# Antibody Fv variants against a DUF2591 domain-containing protein

Target, a DUF2591 domain-containing protein from Gammaproteobacteria: MAAYNLHIKRENEILDSEWLAICAQDKTLSVQHVAIAINPQTGEKIEISTPNSCVWTSPASCNKYYFSYFNGRITFGSDEIQVNKAKEIAKLLRAKVVGDEGEEY

Starting Fv, numbered sequentially along each chain: VH: QVELVQSGAEVKKPGESLKISCKGSGYNIILQRLGWVRQAPGKGLEWMGEIVMVLSRIEYSPSFQGQVTISADKSISTAYLQWSSLKASDTAMYYCARQSNFWDDDDYWGQGTLVTVSS VL: DIALTQPASVSGSPGQSITISCTGTSSDDRIYKSLSWYQQHPGKAPKLMIYEHDKRPSGVSNRFSGSKSGNTASLTISGLQAEDEADYYCSSYVDSKNYFVFGGGTKLTVL

Predicted starting complex, target first:
Amino acid sequence: MAAYNLHIKRENEILDSEWLAICAQDKTLSVQHVAIAINPQTGEKIEISTPNSCVWTSPASCNKYYFSYFNGRITFGSDEIQVNKAKEIAKLLRAKVVGDEGEEY
Amino acid sequence: QVELVQSGAEVKKPGESLKISCKGSGYNIILQRLGWVRQAPGKGLEWMGEIVMVLSRIEYSPSFQGQVTISADKSISTAYLQWSSLKASDTAMYYCARQSNFWDDDDYWGQGTLVTVSS
Amino acid sequence: DIALTQPASVSGSPGQSITISCTGTSSDDRIYKSLSWYQQHPGKAPKLMIYEHDKRPSGVSNRFSGSKSGNTASLTISGLQAEDEADYYCSSYVDSKNYFVFGGGTKLTVL
């Protein structure tokens, strides 16, 4: 599937303290300050700074899904399992899950 | 599994204060939207409000804004519903509940707390 | 303002099918997210029968089904049995206001 980003977003910025409180309390979330990417041309591992990002480990599958906090919103991919987790988090925050074009999920 | 255990029945007089409790256990209740639901004798269910303990976030139904206080002590996973001055019309069964989100079927209700307010 | 309207009572005979309606008062049906149906027997807490307007929780009989069209949801109980006699409530999450609402309730009598 082509890369398509979704966002947990609300009118007032989501505070990093709110996001970190959720990540600290949810045992399926783990704060991750860096991400590892693989250059598809060379196979080289690249560290990318990801302040206040969290890895979600699905309890059902043990698959890992990434949430990136930036500028008062939380960005993630469009996998259906992750979308359901994102909607759970959004309701805690009085936020909505929206696409890049503003479409509500 | 979430288990919600409520405080026992109360018999009170008008004008008295009251604080009832709902203690959660199991899956991290601190991360849940925990609601209060009223049912007057012979009447229907009325959603009163909810709390999200991790964020100290409280929502009230418009009908109950200013009528009651919802609070929590997250160190003991306990939510509270409180009146500063009870009225006879507050006589009802009060449930705490984690209602299903539209993408899950996890629905948990406490056993209820009967509050009777009479002179 | 935002309310869910149900008939006060319905009745049916054993083996029949009955339908309970739940109609919202707003024309914007996006307001009525997380639409659910609850069954309540006397003296007991409500039990979830249908969530997301047409999904059945694990352990709920397939005699119970839900549907929604616009601002109106329906709970259908087929093969009516004596134990189905109870009060039934629809409930919805009002997304724009961040709260739940219950319908007024419907008493089902099995004749």

Nothing here was measured: the structures were predicted, and every binding outcome was inferred from them.

(1) Heavy-chain L31Y was predicted to weaken binding greatly relative to the starting design, which remained the incumbent. The leucine, in CDR-H1, had rested against target I22, Q25 and D26. With tyrosine there, the Fv could not be placed reliably on the target, so no new contacts were available to explain the loss.

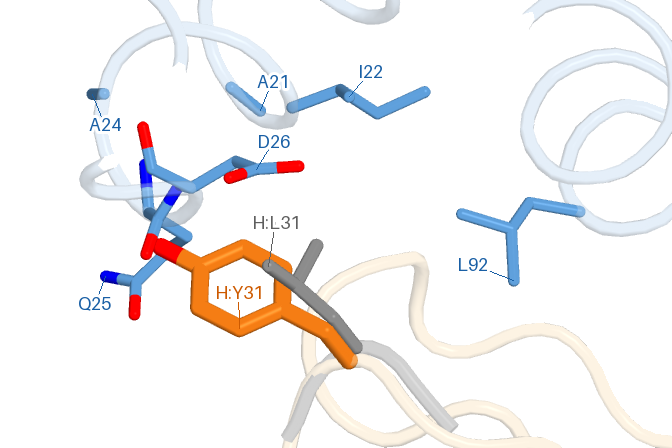
Heavy-chain L31Y overlaid on the starting pose, with the old side chain gray, the new one orange, and target residues including I22, Q25, D26 and L92 blue. Only one of the repeated predictions is pictured each time, with dashes for its possible hydrogen bonds; only those that persist from model to model count as bonds in the text.

(2) Together, heavy-chain V54A and light-chain Y93L were predicted to weaken binding sharply. The CDR-H2 valine had packed against target A21, I22 and Q25, while the CDR-L3 tyrosine only grazed target K91. The candidate had no dependable pose. Alanine may have left that helical patch poorly covered, but the effects of the two substitutions could not be separated.

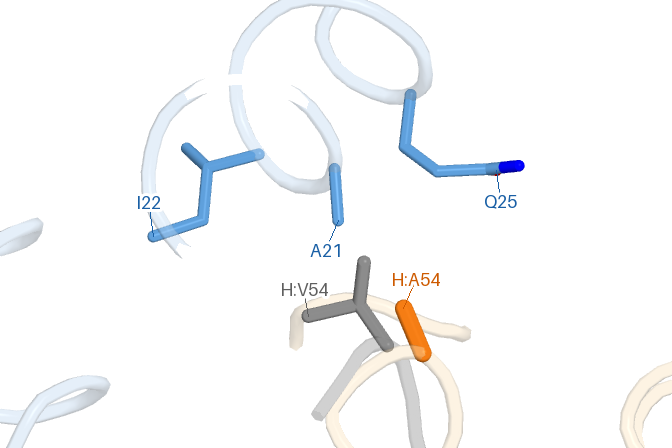
Heavy-chain V54A overlaid on the starting pose beside target A21, I22 and Q25.

(3) Heavy-chain R33W was predicted to strengthen binding, and this candidate became the incumbent. The CDR-H1 arginine had lain against target K91, putting two positive charges close together. Tryptophan instead hydrogen-bonded to the backbone of target K91 and L92 and packed against target R94, so it probably helped both by relieving repulsion and by supplying a broad ring. Heavy-chain E50 also gained a salt bridge to target R94, while heavy-chain V52 and L55 lost their packing against target L92, and heavy-chain R57 lost its hydrogen bond to that residue's backbone.

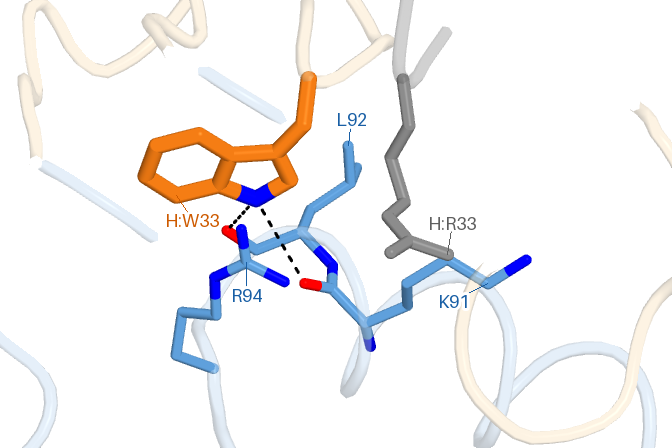
Heavy-chain R33W with target K91, L92 and R94.

(4) Applied to the new incumbent, heavy-chain L31Y was again predicted to weaken binding greatly. The leucine now contacted target Q25, D26 and L92, and the tyrosine candidate again lacked a reliable pose. The altered surroundings had apparently made tyrosine no easier to accommodate.

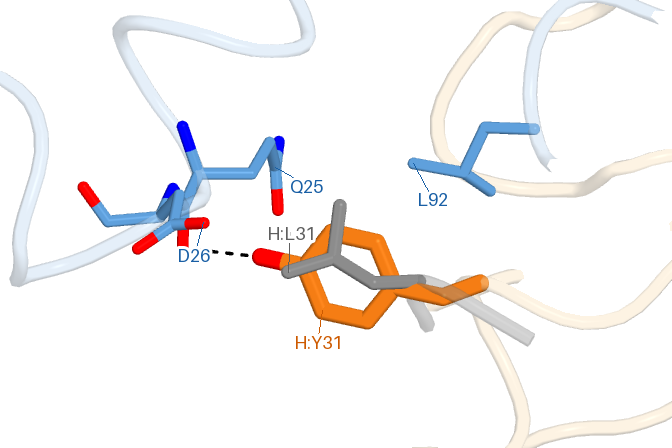
Heavy-chain L31Y with target Q25, D26 and L92.

(5) The substitution of heavy-chain N28T was predicted to weaken binding and was not kept. This CDR-H1 asparagine made only glancing contact with target Q25, and threonine made no lasting target contact. In the starting design the asparagine had hydrogen-bonded to the backbone of target Q25, which suggests a polar role that the shorter, branched threonine could not fill.

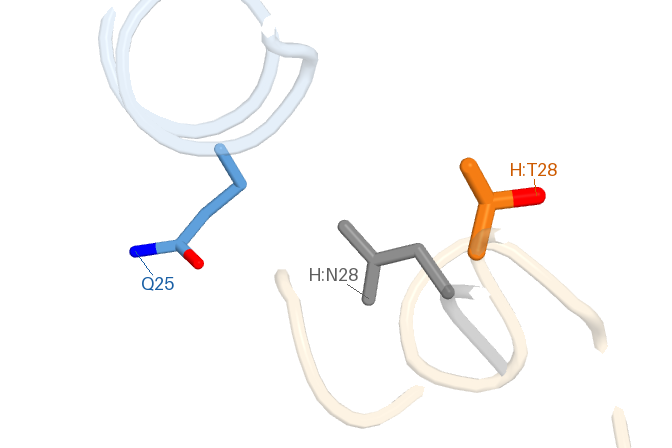
Heavy-chain N28T beside target Q25.

(6) Heavy-chain E50Q was predicted to weaken binding severely. The CDR-H2 glutamate had formed a salt bridge with target R94, and no trustworthy complex emerged with glutamine. Because glutamine keeps nearly the same size and shape, the negative charge was probably what mattered.

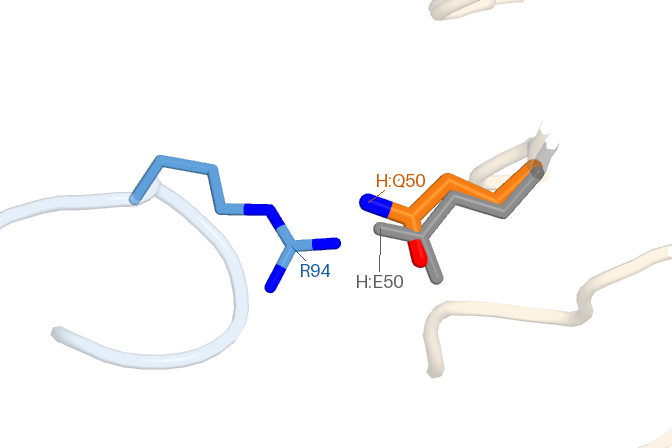
Heavy-chain E50Q overlaid on the incumbent's pose beside target R94.

(7) With heavy-chain L31W, predicted binding was about unchanged, and the incumbent stayed. Tryptophan covered the same target residues as leucine: Q25, D26 and L92. Heavy-chain V54 and L55 gained packing against target L92, and the valine's backbone gained a hydrogen bond to target Q25. In exchange, heavy-chain I30 lost its packing against target Q25, V54 its packing against target A21, and W33 its hydrogen bond to the backbone of target K91. These shifts may have cancelled out. Since the larger tryptophan fitted, bulk alone could not explain the tyrosine results.

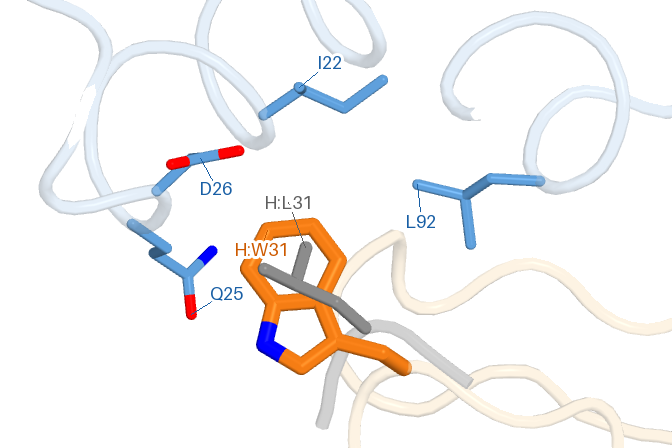
Heavy-chain L31W with target I22, Q25, D26 and L92.

(8) Heavy-chain N28L was predicted to weaken binding by a wide margin. The asparagine had only brushed target Q25, yet the leucine candidate could not be positioned with confidence. So light a contact did not account for so large a loss. As threonine had also fared poorly, the amide may have helped to shape CDR-H1.

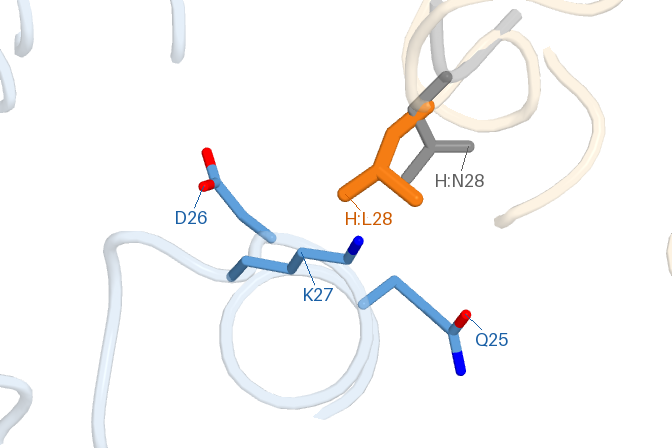
Heavy-chain N28L with target Q25, D26 and K27.

(9) The candidate carrying heavy-chain R57I was predicted to bind far more weakly. The CDR-H2 arginine had hydrogen-bonded to the backbone of target L93 while sitting near the like charge of target R10. Isoleucine removes that charge and has no side-chain hydrogen-bond donor, but without a reliable pose the cause of the loss was unclear.

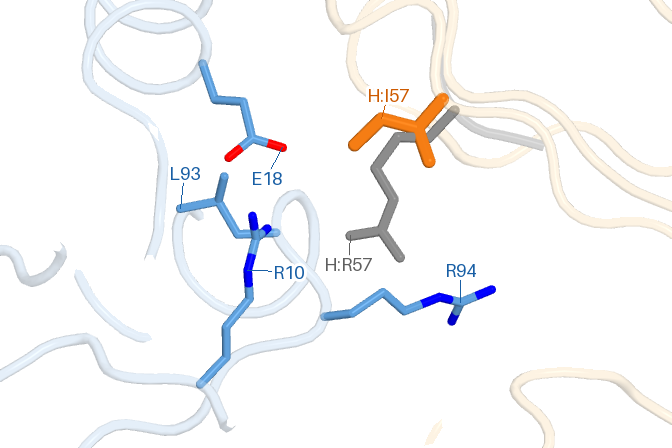
Heavy-chain R57I with target R10, E18, L93 and R94.

(10) Light-chain D95W was predicted to weaken binding greatly. This CDR-L3 aspartate, paired with target K91 in the starting design, formed a salt bridge with target K96 in the incumbent. The tryptophan candidate gave no convincing complex. Losing the charge pair, adding a bulky ring, or both could have been responsible.

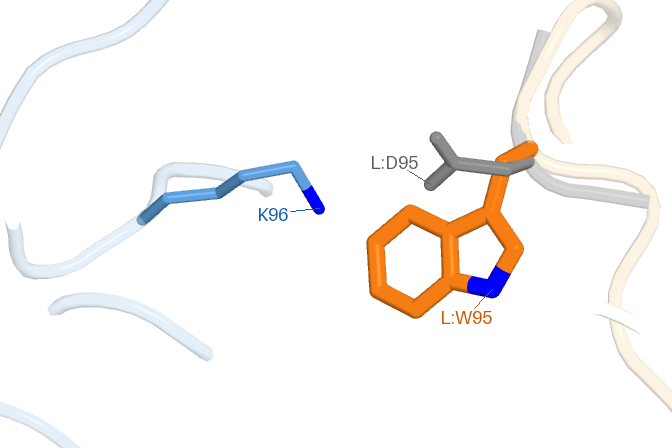
Light-chain D95W overlaid on the incumbent's pose beside target K96.

(11) Heavy-chain R57S was predicted to leave binding much as it was, and it was not carried forward. Serine made no stable target contact, giving up both the hydrogen bond to the backbone of target L93 and the unfavorable approach to target R10. Elsewhere, light-chain K33 came near the like charge of target K96. The arginine thus seemed dispensable, and the loss with isoleucine more likely reflected that residue's branched, hydrophobic side chain.

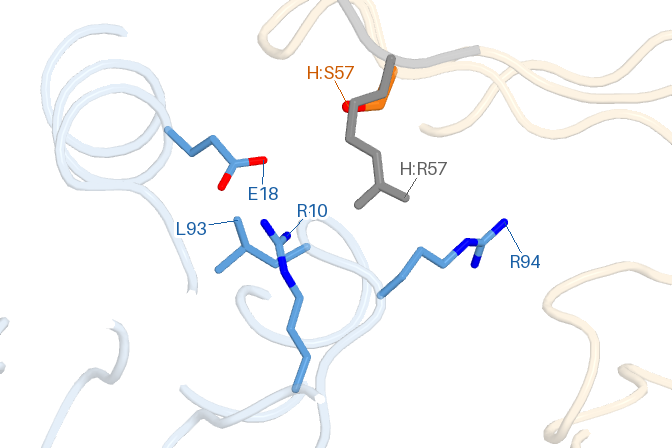
Heavy-chain R57S with target R10, E18, L93 and R94.

(12) Heavy-chain E50W was predicted to weaken binding sharply. It replaced the salt-bridge partner of target R94 with a large neutral ring, and the model settled on no dependable pose. Tryptophan can stack against arginine, but here that apparently could not stand in for a carboxylate.

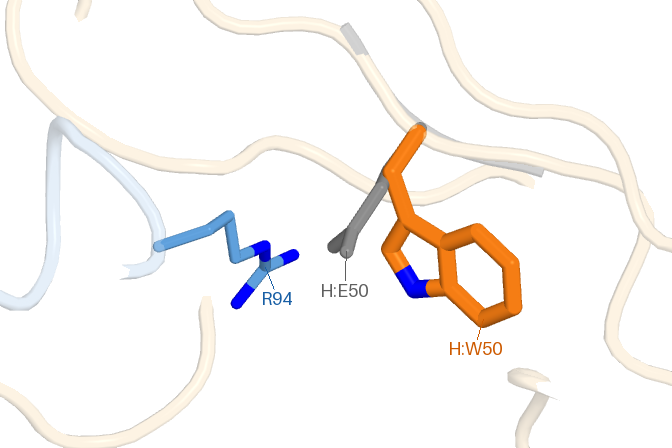
Heavy-chain E50W overlaid on the incumbent's pose beside target R94.

(13) Combining heavy-chain I30T with heavy-chain E50W was predicted to weaken binding greatly. The CDR-H1 isoleucine had leaned on target Q25, and the glutamate had paired with target R94. The candidate's placement was uncertain. E50W alone had been enough for a large loss, so little could be learned about I30T.

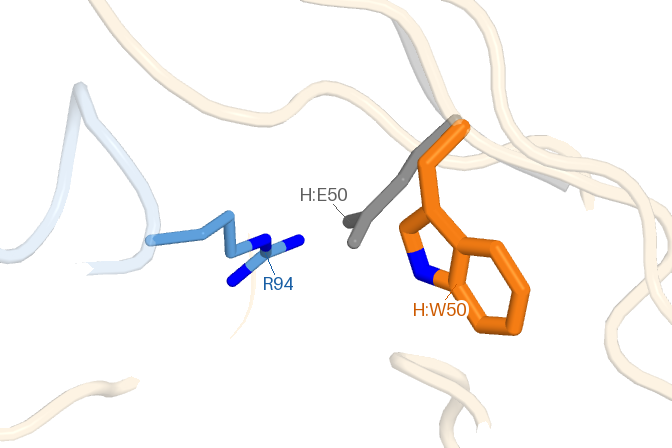
Heavy-chain E50W from the double substitution, overlaid on the incumbent's pose beside target R94.

(14) Heavy-chain V52I was predicted to weaken binding, leaving the incumbent in place. The CDR-H2 valine scarcely reached target L92, whereas isoleucine, one carbon larger, packed against it. That added hydrophobic contact did not explain the decline, although the extra volume may have crowded neighboring side chains.

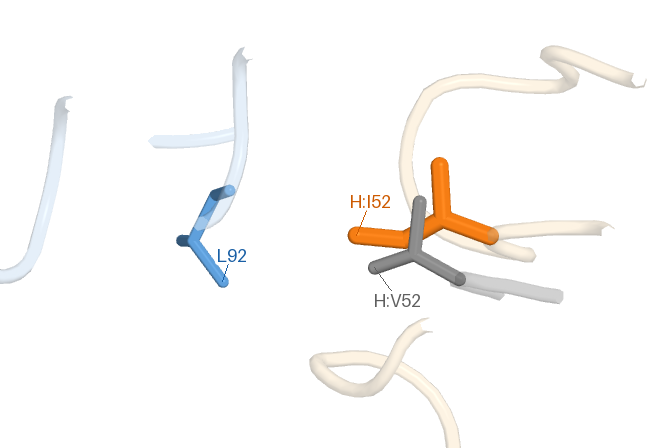
Heavy-chain V52I beside target L92.

(15) The pair of heavy-chain Q32H and light-chain H53L was predicted to strengthen binding, and both substitutions passed into the incumbent. In CDR-H1, histidine grazed target L92 just as glutamine had. In CDR-L2, neither histidine nor leucine held a target contact. The only new interaction brought light-chain R30 near the like charge of target K96, which would not be expected to help. The contacts left the gain unexplained, and neither substitution could be credited alone.

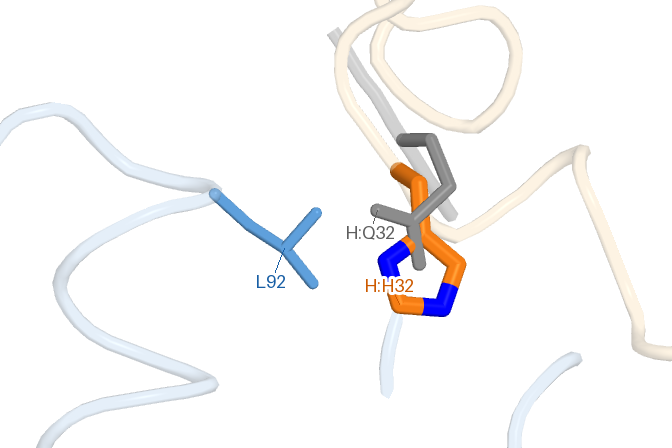
Heavy-chain Q32H beside target L92.

(16) Heavy-chain D106L was predicted to strengthen binding greatly, making this candidate the incumbent. Neither aspartate nor leucine at this CDR-H3 position kept a contact with the target, but the interface shifted elsewhere. Heavy-chain Q99 gained a hydrogen bond to target R94, heavy-chain R57 packed against the same arginine, and heavy-chain F102 reached target N84. Heavy-chain N28 lost a hydrogen bond to the backbone of target Q25, and heavy-chain W103 lost its packing against target K87. The benefit was probably indirect, perhaps because exchanging a charge for a hydrophobic side chain settled CDR-H3 into a better-fitting shape.

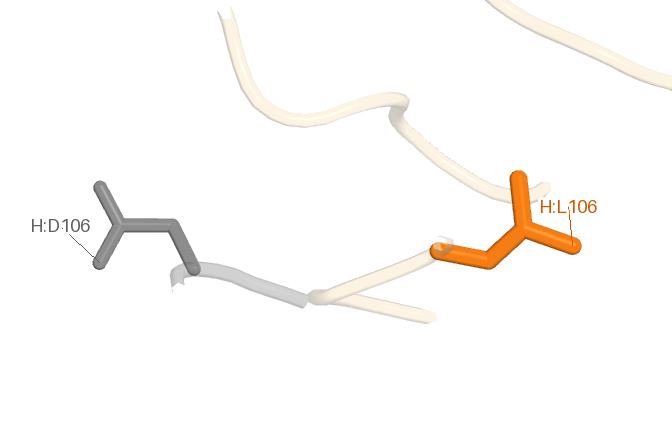
Heavy-chain D106L with the previous binder overlaid on the new pose and no target residue near enough to be drawn.

(17) Heavy-chain E50R was predicted to weaken binding severely. The reversal put a positive side chain where glutamate had paired with target R94, and no reliable pose resulted. Repulsion may have contributed, but the neutral glutamine and tryptophan had also fared badly, pointing to the missing carboxylate as the shared cause.

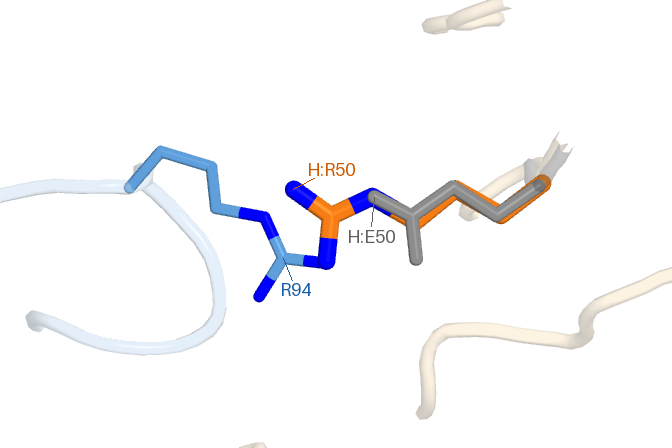
Heavy-chain E50R overlaid on the incumbent's pose beside target R94.

(18) Heavy-chain V54K was predicted to weaken binding greatly. Valine had fitted against target A21, I22 and Q25, whereas the lysine candidate could not be confidently placed. A long, charged side chain probably suited this largely nonpolar helical patch poorly. The earlier loss with alanine was also consistent with a need for hydrophobic packing, although that candidate carried a second substitution.

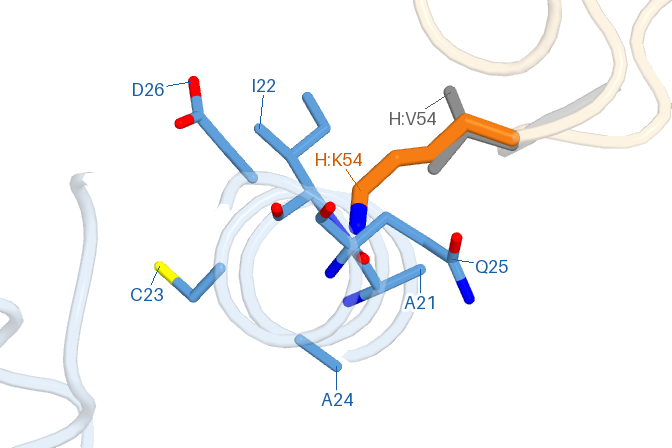
Heavy-chain V54K overlaid on the incumbent's pose beside target residues A21 through D26.

The best design was candidate 16, which carried heavy-chain Q32H, R33W and D106L and light-chain H53L. Its interface was modelled with confidence, and it was predicted to bind far more strongly than the starting Fv.

Final Fv: VH: QVELVQSGAEVKKPGESLKISCKGSGYNIILHWLGWVRQAPGKGLEWMGEIVMVLSRIEYSPSFQGQVTISADKSISTAYLQWSSLKASDTAMYYCARQSNFWDDLDYWGQGTLVTVSS VL: DIALTQPASVSGSPGQSITISCTGTSSDDRIYKSLSWYQQHPGKAPKLMIYELDKRPSGVSNRFSGSKSGNTASLTISGLQAEDEADYYCSSYVDSKNYFVFGGGTKLTVL

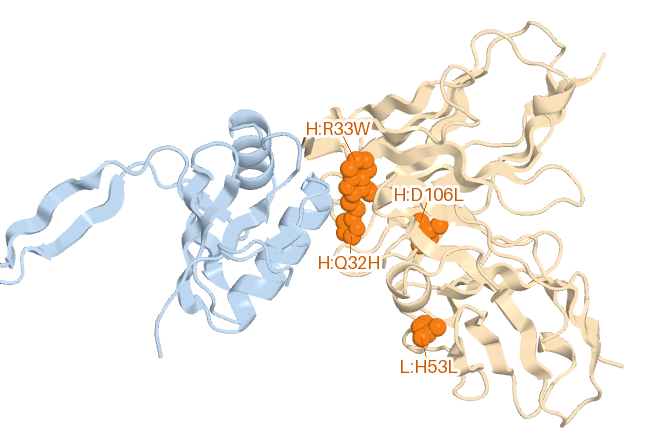
The whole final complex, with the target pale blue, the binder pale orange and the side chains that differ from the start as orange spheres.

The predictions favored a binder built around target R94 and its neighbors. Heavy-chain position 50 needed the glutamate that paired with this arginine, and position 33 did better with a tryptophan that packed against it and hydrogen-bonded to the nearby backbone. Heavy-chain R57 and Q99 and light-chain Y93 and N98 completed its surroundings. Acidic side chains also met the flanking lysines: light-chain D95 paired with target K96, and heavy-chain D104, which was never varied, with target K91.

Along the target helix from E18 to Q25, the models favored hydrophobic cover from heavy-chain I30, L31, V54 and L55. Heavy-chain position 31 accepted leucine or tryptophan, and position 57 arginine or serine, while position 28 preferred asparagine and position 52 valine. Away from direct contact, leucine was strongly favored over aspartate at heavy-chain 106. Heavy-chain H32 and light-chain L53 were supported only as a pair.

The predictions argued against removing the acid at heavy-chain 50 or light-chain 95, and against arginine at 33, lysine at 54, tyrosine at 31 or isoleucine at 52 or 57 in the heavy chain.